# Shaping a minibinder against Desulfovibrio hemerythrin

Our target is hemerythrin from Desulfovibrio, a member of a family of iron-containing, oxygen-binding proteins. The site is a mostly helical surface where methionines and tyrosines lie among many acidic side chains, with arginines toward one end.

Everything we will see, structures and outcomes alike, is predicted by a model and has not been tested at the bench.

Here is the target: MPLLDWNEQLTLGHDEIDSQHQMLVDMINDLHEQLQGGHERQGLTDAIQGLKAYADYHFAEEERLMLRHGFPELETHRLAHLEFQEQVEAFTAAILREQYQETSLKVLAFLTGWLNRHIQRDDRIFVEFAIRH

And here is our starting binder, 81 residues long: DEEDEEDEVEELEAEMEKKIMMMPKKMIKQIIAAIKDMGGGDEEDDEILDLIDKDMLDLKELDQVLMPLWRRLRRIRRRRQ

The two are predicted to dock like this:
Amino acid sequence: MPLLDWNEQLTLGHDEIDSQHQMLVDMINDLHEQLQGGHERQGLTDAIQGLKAYADYHFAEEERLMLRHGFPELETHRLAHLEFQEQVEAFTAAILREQYQETSLKVLAFLTGWLNRHIQRDDRIFVEFAIRH
Amino acid sequence: DEEDEEDEVEELEAEMEKKIMMMPKKMIKQIIAAIKDMGGGDEEDDEILDLIDKDMLDLKELDQVLMPLWRRLRRIRRRRQ
Repeated sequence: MPLLDWNEQLTLGHDEIDSQHQMLVDMINDLHEQLQGGHERQGLTDAIQGLKAYADYHFAEEERLMLRHGFPELETHRLAHLEFQEQVEAFTAAILREQYQETSLKVLAFLTGWLNRHIQRDDRIFVEFAIRH
Repeated sequence: DEEDEEDEVEELEAEMEKKIMMMPKKMIKQIIAAIKDMGGGDEEDDEILDLIDKDMLDLKELDQVLMPLWRRLRRIRRRRQ
């Protein structure tokens, strides 16, 4: 049973951004399912590997779109993206210290909280700006 | 000469797009390799790799390929567990 369902409340109306956010939901649900199955080490390893690749790709594309549209809060978004990347690096270091179950729960809580704040507030402001400009 | 700020901007935008496109290409290659290691690869996967090597997919097309591949890898891993 998935932790999060992709739904209308997460949809911003921008095909590329929505598709990338759907990938984040899939990563969260995959980690949750692996934890329920007792596969903490593999689940966390998969999630962190995916998060590193996703963060670089998704953030670079968002920033490119924001630059193309002349979004005035681009630098604020870049700072938020750097903070996310730093947190993912911190989780990577925690994995090397072997606390897989605790780290996995922290990753889940972080991703869920970040999803609600960043996607539903910050990216929605950009999509609304892009529609008007 | 004709070179001016427009040429510098074009070069910058091309370099940004090249970096951005490398990321999903790398992810796609890694996902297909993992699927093949678990015996789940198919002919379409090899066609995707060939298109990537020939620079025949744009960024939107790379996005459209990436998510279904990741979902397939997730399903295969579950069956082997």

The binder's first helix lies along the target's Ala53 to Arg64, while its third helix crosses the stretch from Gln22 to Glu33. We compare each mutant with the parent sequence, meaning the best design so far. Swaps always refer to the binder.

## E13D

We begin by shortening Glu13, a first-helix residue with no steady target contact. For binding to the target, E13D is predicted to be detrimental. The model cannot place this mutant with confidence, and the contacts offer no explanation.

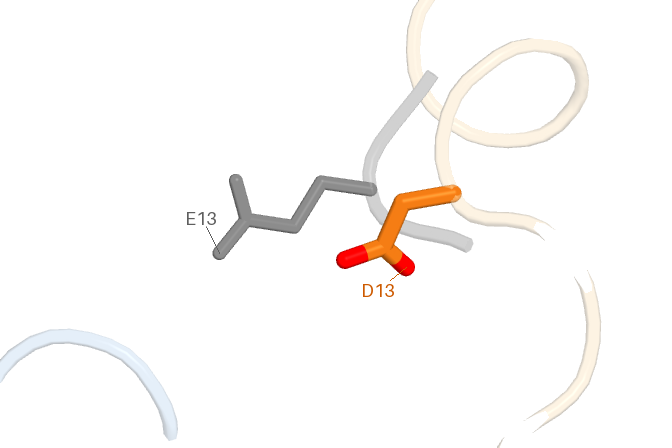
E13D laid onto the parent's pose, with the old side chain gray and the new one orange; target residues, blue in these close-ups, are too distant to appear. Throughout, dashed lines are the polar contacts of just the one model drawn; some don't hold up in repeat predictions, and the text doesn't count them.

## V9L

Val9, earlier in the same helix, also has no lasting contact, and leucine makes it a little larger. From what the model says, V9L likely diminishes binding. No reliable pose emerges, for reasons the contacts leave open. We keep valine.

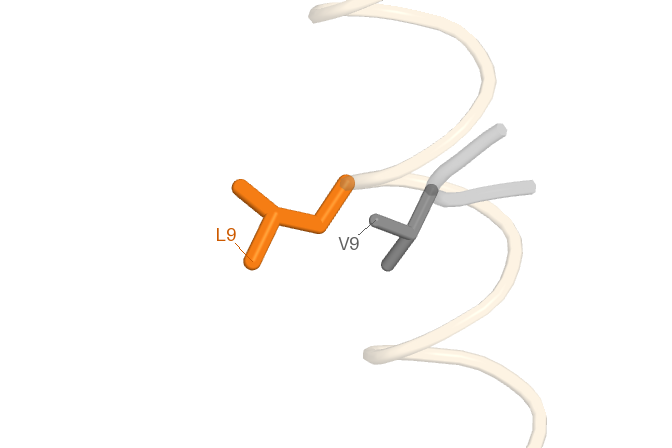
V9L laid onto the parent's pose, with no target residue near enough to draw.

## L59I

In the third helix, Leu59 only brushes the target's Tyr57 and Glu61. Against the parent sequence, L59I comes out weaker in the prediction, and its placement is uncertain. Isoleucine branches close to the backbone, which may suit this helix less well.

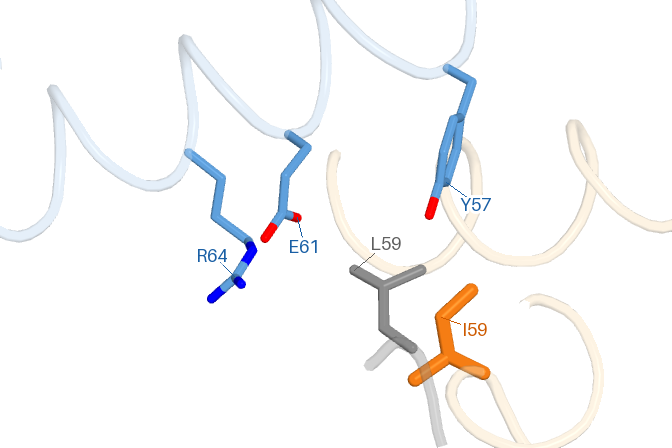
L59I beside the target's Tyr57, Glu61 and Arg64.

## W70F

Trp70, also in the third helix, rests against the target's Met23, Asp26, Met27 and Asp30. With W70F in place, predicted binding falls. The model finds no convincing arrangement, perhaps because phenylalanine's smaller ring cannot cover the same patch.

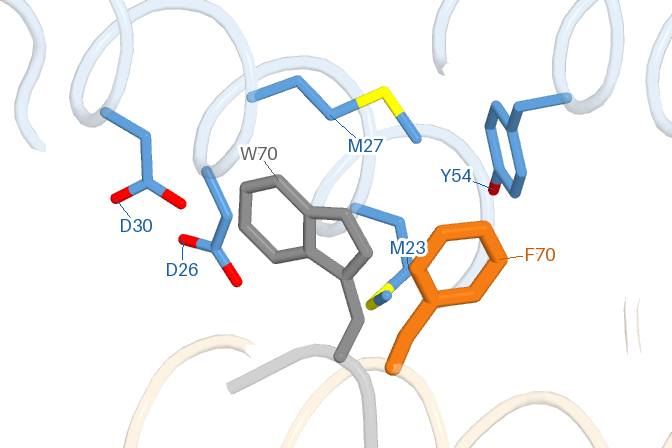
W70F with the target's Met23, Asp26, Met27, Asp30 and Tyr54.

## R71M

Next door, Arg71 forms a salt bridge with the target's Asp26. For binding, R71M is computed to be detrimental, and the pose becomes doubtful. Methionine has no charge, so this mutant probably suffers from leaving Asp26 without a positive partner. Our parent sequence is still the starting design.

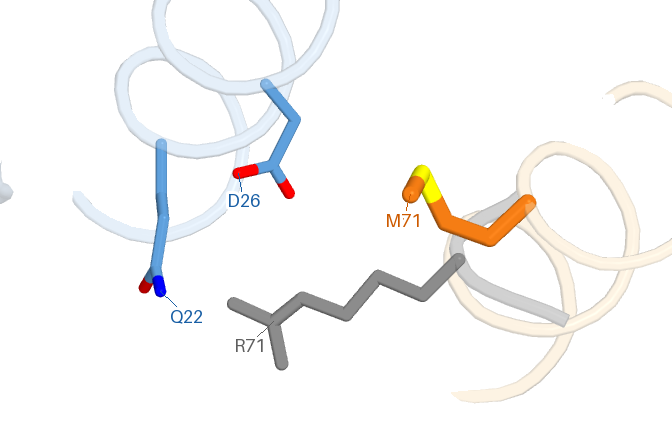
R71M near the target's Gln22 and Asp26.

## D63N and M67R

Now two third-helix swaps come together. Asp63 touches and hydrogen-bonds to the target's Tyr57, while Met67 lies against the target's Gln22 and Met23. The model says the pair likely enhances binding, and this mutant becomes the parent sequence.

Asn63 keeps the hydrogen bond to Tyr57. Arg67 retains methionine's contacts, adding a hydrogen bond to Gln22 and a salt bridge to Asp26. Removing a negative charge and adding a positive one plausibly suits this acidic surface, but we cannot divide the credit between the swaps.

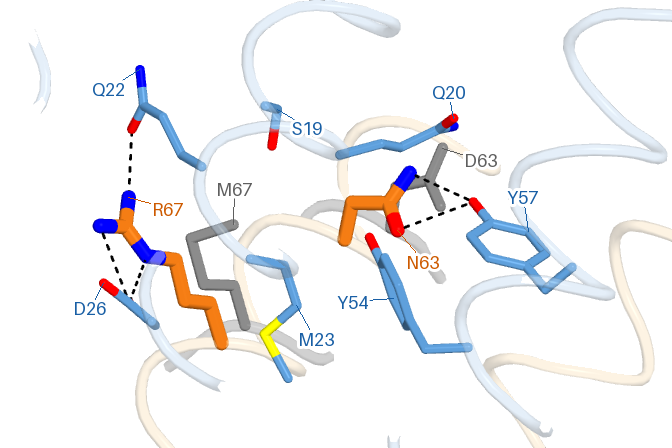
D63N and M67R with the target's Ser19, Gln20, Gln22, Met23, Asp26, Tyr54 and Tyr57.

## P24Y and W70H

Pro24, in the first helix, sits against the target's Tyr57, and Trp70 covers the target's Met23, Asp26, Met27 and Asp30. Compared with the parent sequence, P24Y with W70H is predicted to be far weaker. The model settles on no trustworthy pose. Histidine may be too small and polar for the methionine patch, or tyrosine too bulky beside Tyr57; either swap could be responsible.

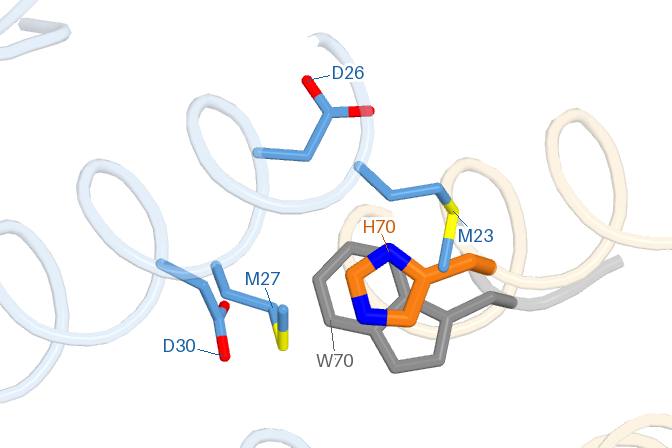
W70H with the target's Met23, Asp26, Met27 and Asp30.

## M23E and L66D

The binder's own Met23, in the first helix, contacts the target's Asp56 and Tyr57. Leu66, in the third, leans on the target's Tyr54. With M23E and L66D in place, modelled binding falls sharply, and the pose is unreliable. Both swaps replace a greasy side chain with an acid facing an already acidic target, so repulsion and lost packing are plausible causes, though neither swap is isolated.

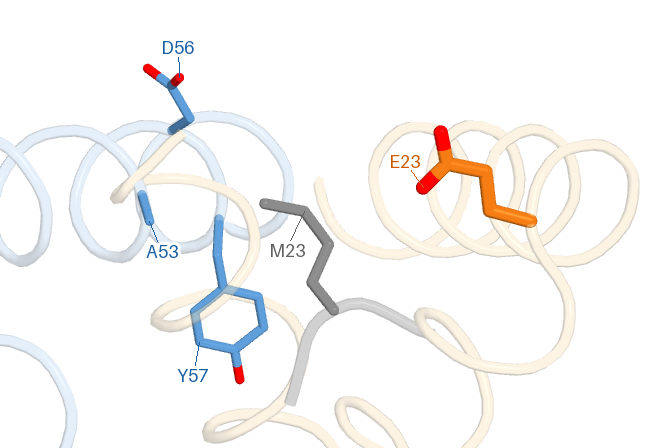
M23E laid onto the parent's pose, beside the target's Ala53, Asp56 and Tyr57.

## E17M

Glu17, in the first helix, just grazes the target's Arg64. For binding, E17M is predicted to be highly detrimental. The mutant cannot be placed with any certainty. So light a contact hardly explains this, although a negative charge near Arg64 may matter even without close packing.

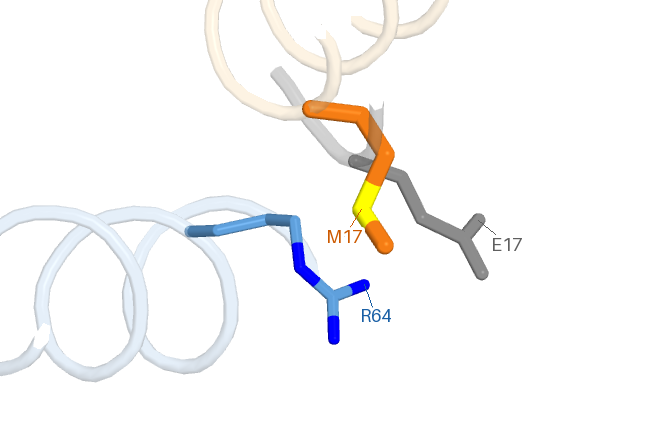
E17M beside the target's Arg64.

## E13D in the Asn63 and Arg67 background

We return to Glu13, which in the current parent sequence touches the target's Leu67. From what the model says, E13D likely enhances binding here, and we carry it forward.

Asp13 lies against the target's Arg64 and Arg68, forming salt bridges with both. The binder's Glu17 also settles against Arg64, and Asn63 against Tyr57. The shorter acid seems to fit these arginines well. Since the same swap was unfavorable in the starting design, its benefit probably depends on how the rest of the binder sits.

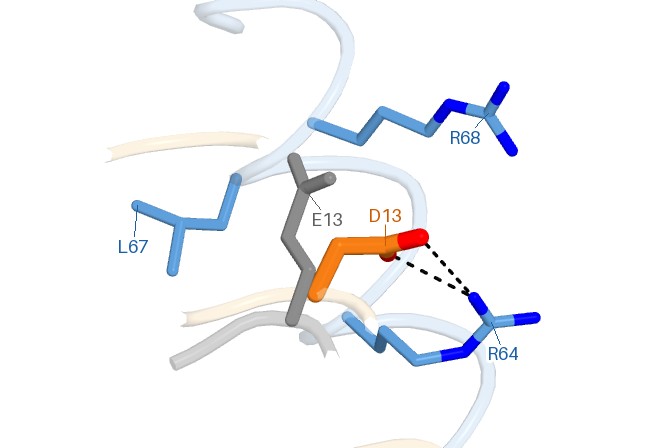
E13D with the target's Arg64, Leu67 and Arg68.

## M23K and M27F

Here we change both of these first-helix methionines. Met23 contacts the target's Asp56 and Tyr57, and Met27 its Ala53, Tyr54 and Tyr57. Set against the parent sequence, the double mutant is far weaker in the prediction.

Lys23 adds a salt bridge to Asp56 and a contact with Ala60, while Phe27 also reaches the target's Met23. Elsewhere, the binder's Leu66 shifts from Tyr54 to Tyr57 and Arg77 meets Asp46, but Ile20 loses Glu61 and Trp70 loses Asp26. The new contacts may come at the cost of the surrounding fit.

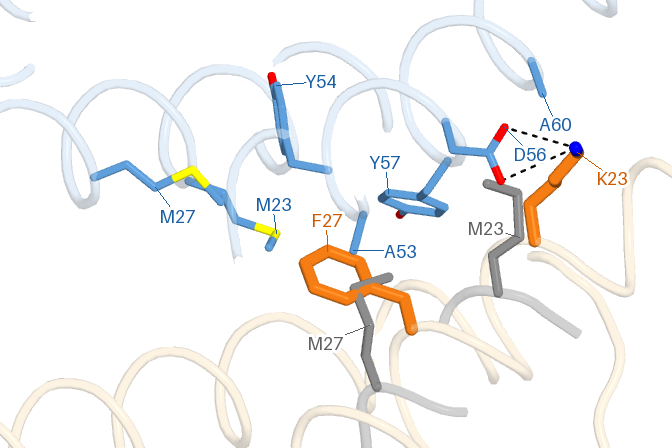
M23K and M27F with the target's Met23, Met27, Ala53, Tyr54, Asp56, Tyr57 and Ala60.

## R71Q

Arg71 still has its salt bridge to the target's Asp26. With R71Q in place, predicted binding stays about level, and we keep arginine. Gln71 makes only glancing contact with Asp26. Why is this tolerated when methionine was not? Possibly Arg67 now supplies the positive partner, or polar glutamine simply suits the spot better.

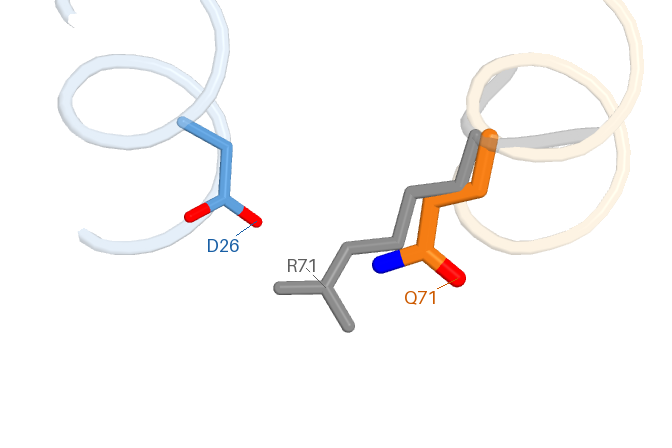
R71Q beside the target's Asp26.

## V9L and L73F

Neither Val9 in the first helix nor Leu73 in the third holds a steady target contact. For binding, V9L with L73F is predicted to be neutral, so the parent sequence stands. Leu9 skims the target's Leu67, Phe73 finds no partner, and the binder's Arg77 gains a salt bridge to Asp30. Both swaps seem too peripheral to add much in this background.

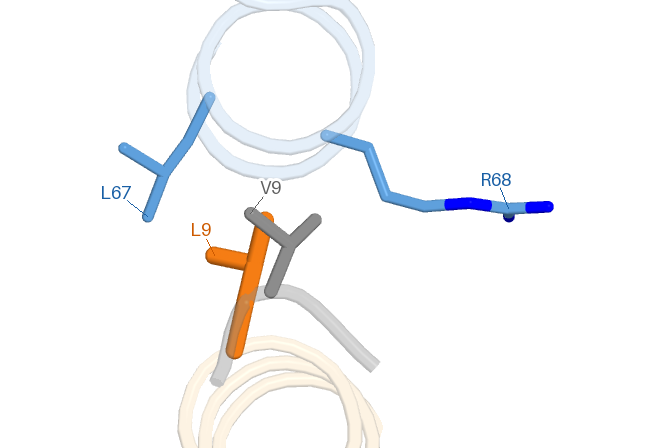
V9L near the target's Leu67 and Arg68.

## M23K

Now we take M23K alone, replacing the methionine that contacts the target's Asp56 and Tyr57. According to the model, it likely diminishes binding by a large margin.

Lys23 keeps both contacts and forms a salt bridge with Asp56. The binder's Leu59 gains Glu61, Leu66 gains Tyr57 and Arg74 gains Asp46, yet its Met27 and Leu66 both leave the target's Tyr54. Leu66 lost that ring in the M27F combination too, suggesting that the salt bridge does not repay disturbed packing in this parent sequence.

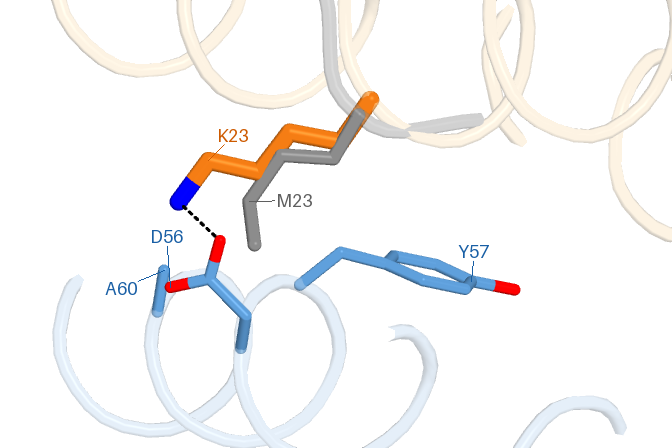
M23K with the target's Asp56, Tyr57 and Ala60.

## P24I

Pro24 lies against the target's Tyr57, and this time we give it isoleucine. Relative to the parent sequence, P24I is predicted to be stronger, and it becomes the new parent.

Ile24 keeps the Tyr57 contact. The binder's Met16 now reaches Glu63 and Glu17 forms a salt bridge with Arg64, while Leu59 and Asn63 give up packing against Tyr57. Proline lacks the backbone hydrogen that a helix uses for bonding, so isoleucine may steady the first helix while still offering the ring a nonpolar surface.

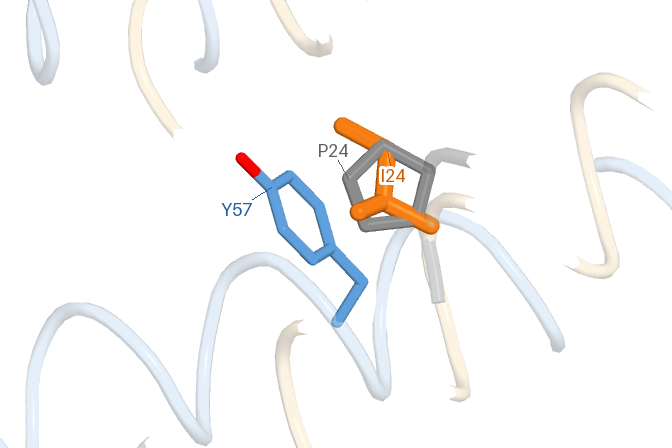
P24I beside the target's Tyr57.

## M23K in the Ile24 background

The binder's Met23 still touches the target's Asp56 and Tyr57, but its neighbor has changed. With M23K in place, computed binding stays about level, and we retain methionine. Lys23 lies against Tyr57 and Ala60, with no salt bridge to Asp56. Perhaps the helix carrying Ile24 lets lysine's hydrocarbon stem stand in for methionine without upsetting the fit.

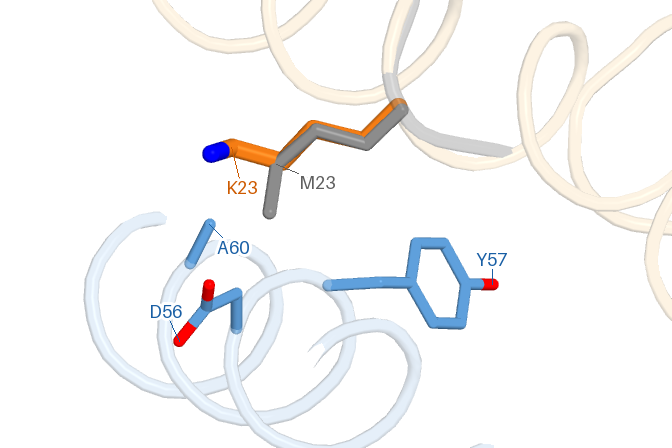
M23K alongside the target's Asp56, Tyr57 and Ala60.

## K29R

Lys29, in the first helix, has no stable contact with the target. For binding, K29R is expected to be neutral. Arg29 makes no steady contact either, as we might expect when the charge is conserved away from the interface. Lysine stays.

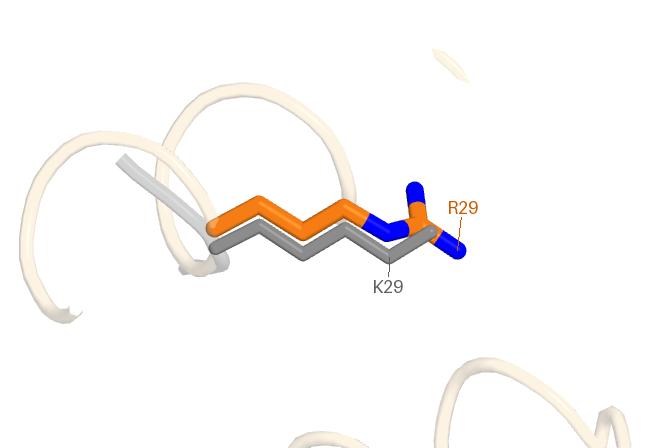
K29R, with no target residue close enough to draw.

## M23K and W70Y

The binder's Met23 meets the target's Asp56 and Tyr57, while Trp70 spans the target's Met23, Asp26, Met27 and Asp30. From what the model says, M23K with W70Y likely diminishes binding.

Lys23 touches only Tyr57. Tyr70 keeps both target methionines and hydrogen-bonds to Asp30, but loses Asp26. Because M23K alone was neutral in this parent sequence, suspicion falls on the smaller ring at position 70, although the swaps may interact.

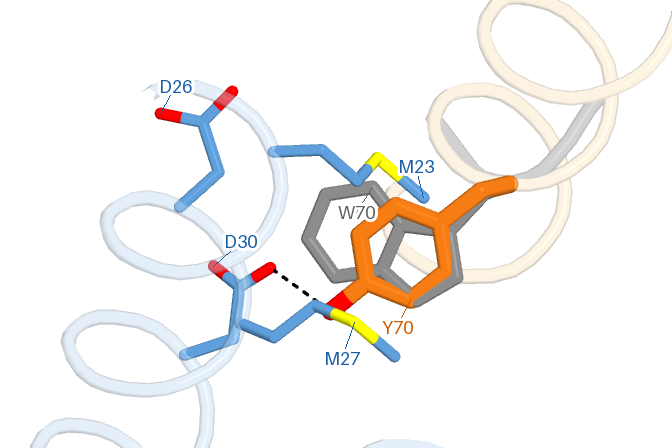
W70Y with the target's Met23, Asp26, Met27 and Asp30.

## What this target wants from a binder

The best design carries D63N, M67R, E13D and P24I. Its modelled interface is confident, and it is predicted to bind far better than the start.

Here is its sequence: DEEDEEDEVEELDAEMEKKIMMMIKKMIKQIIAAIKDMGGGDEEDDEILDLIDKDMLDLKELNQVLRPLWRRLRRIRRRRQ

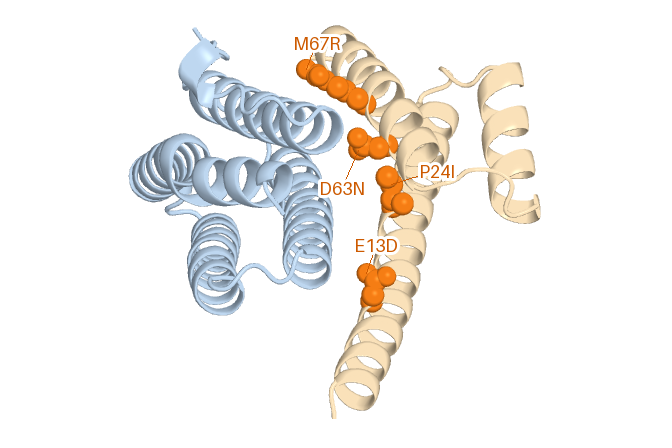
The final complex, with the target pale blue, the binder pale orange and the side chains that differ from the start as orange spheres.

The predictions favor a nonpolar center with matched charges on either side. In the center, the binder's Ile20, Met23, Ile24 and Met27 surround the target's Tyr57, with isoleucine preferred to proline at 24. The binder's Leu66 and Met27 rest against Tyr54, to which Asn63 hydrogen-bonds in the final model. Position 70 favors tryptophan's broad ring over the target's Met23 and Met27.

At the basic end, the predictions favor acids at binder positions 13 and 17, facing Arg64, with Leu12 and Met16 packed alongside. On the acidic side they favor arginines: Arg67, introduced together with Asn63, pairs with the target's Asp26, Arg74 lies against Asp30, and Arg78 pairs with Glu33.

They argue against smaller rings at 70, methionine at 17, and acids placed together at 23 and 66. Lysine at 23 is at best neutral, even though it can form a salt bridge. And as E13D and M23K show, a swap's predicted effect depends on the sequence that receives it.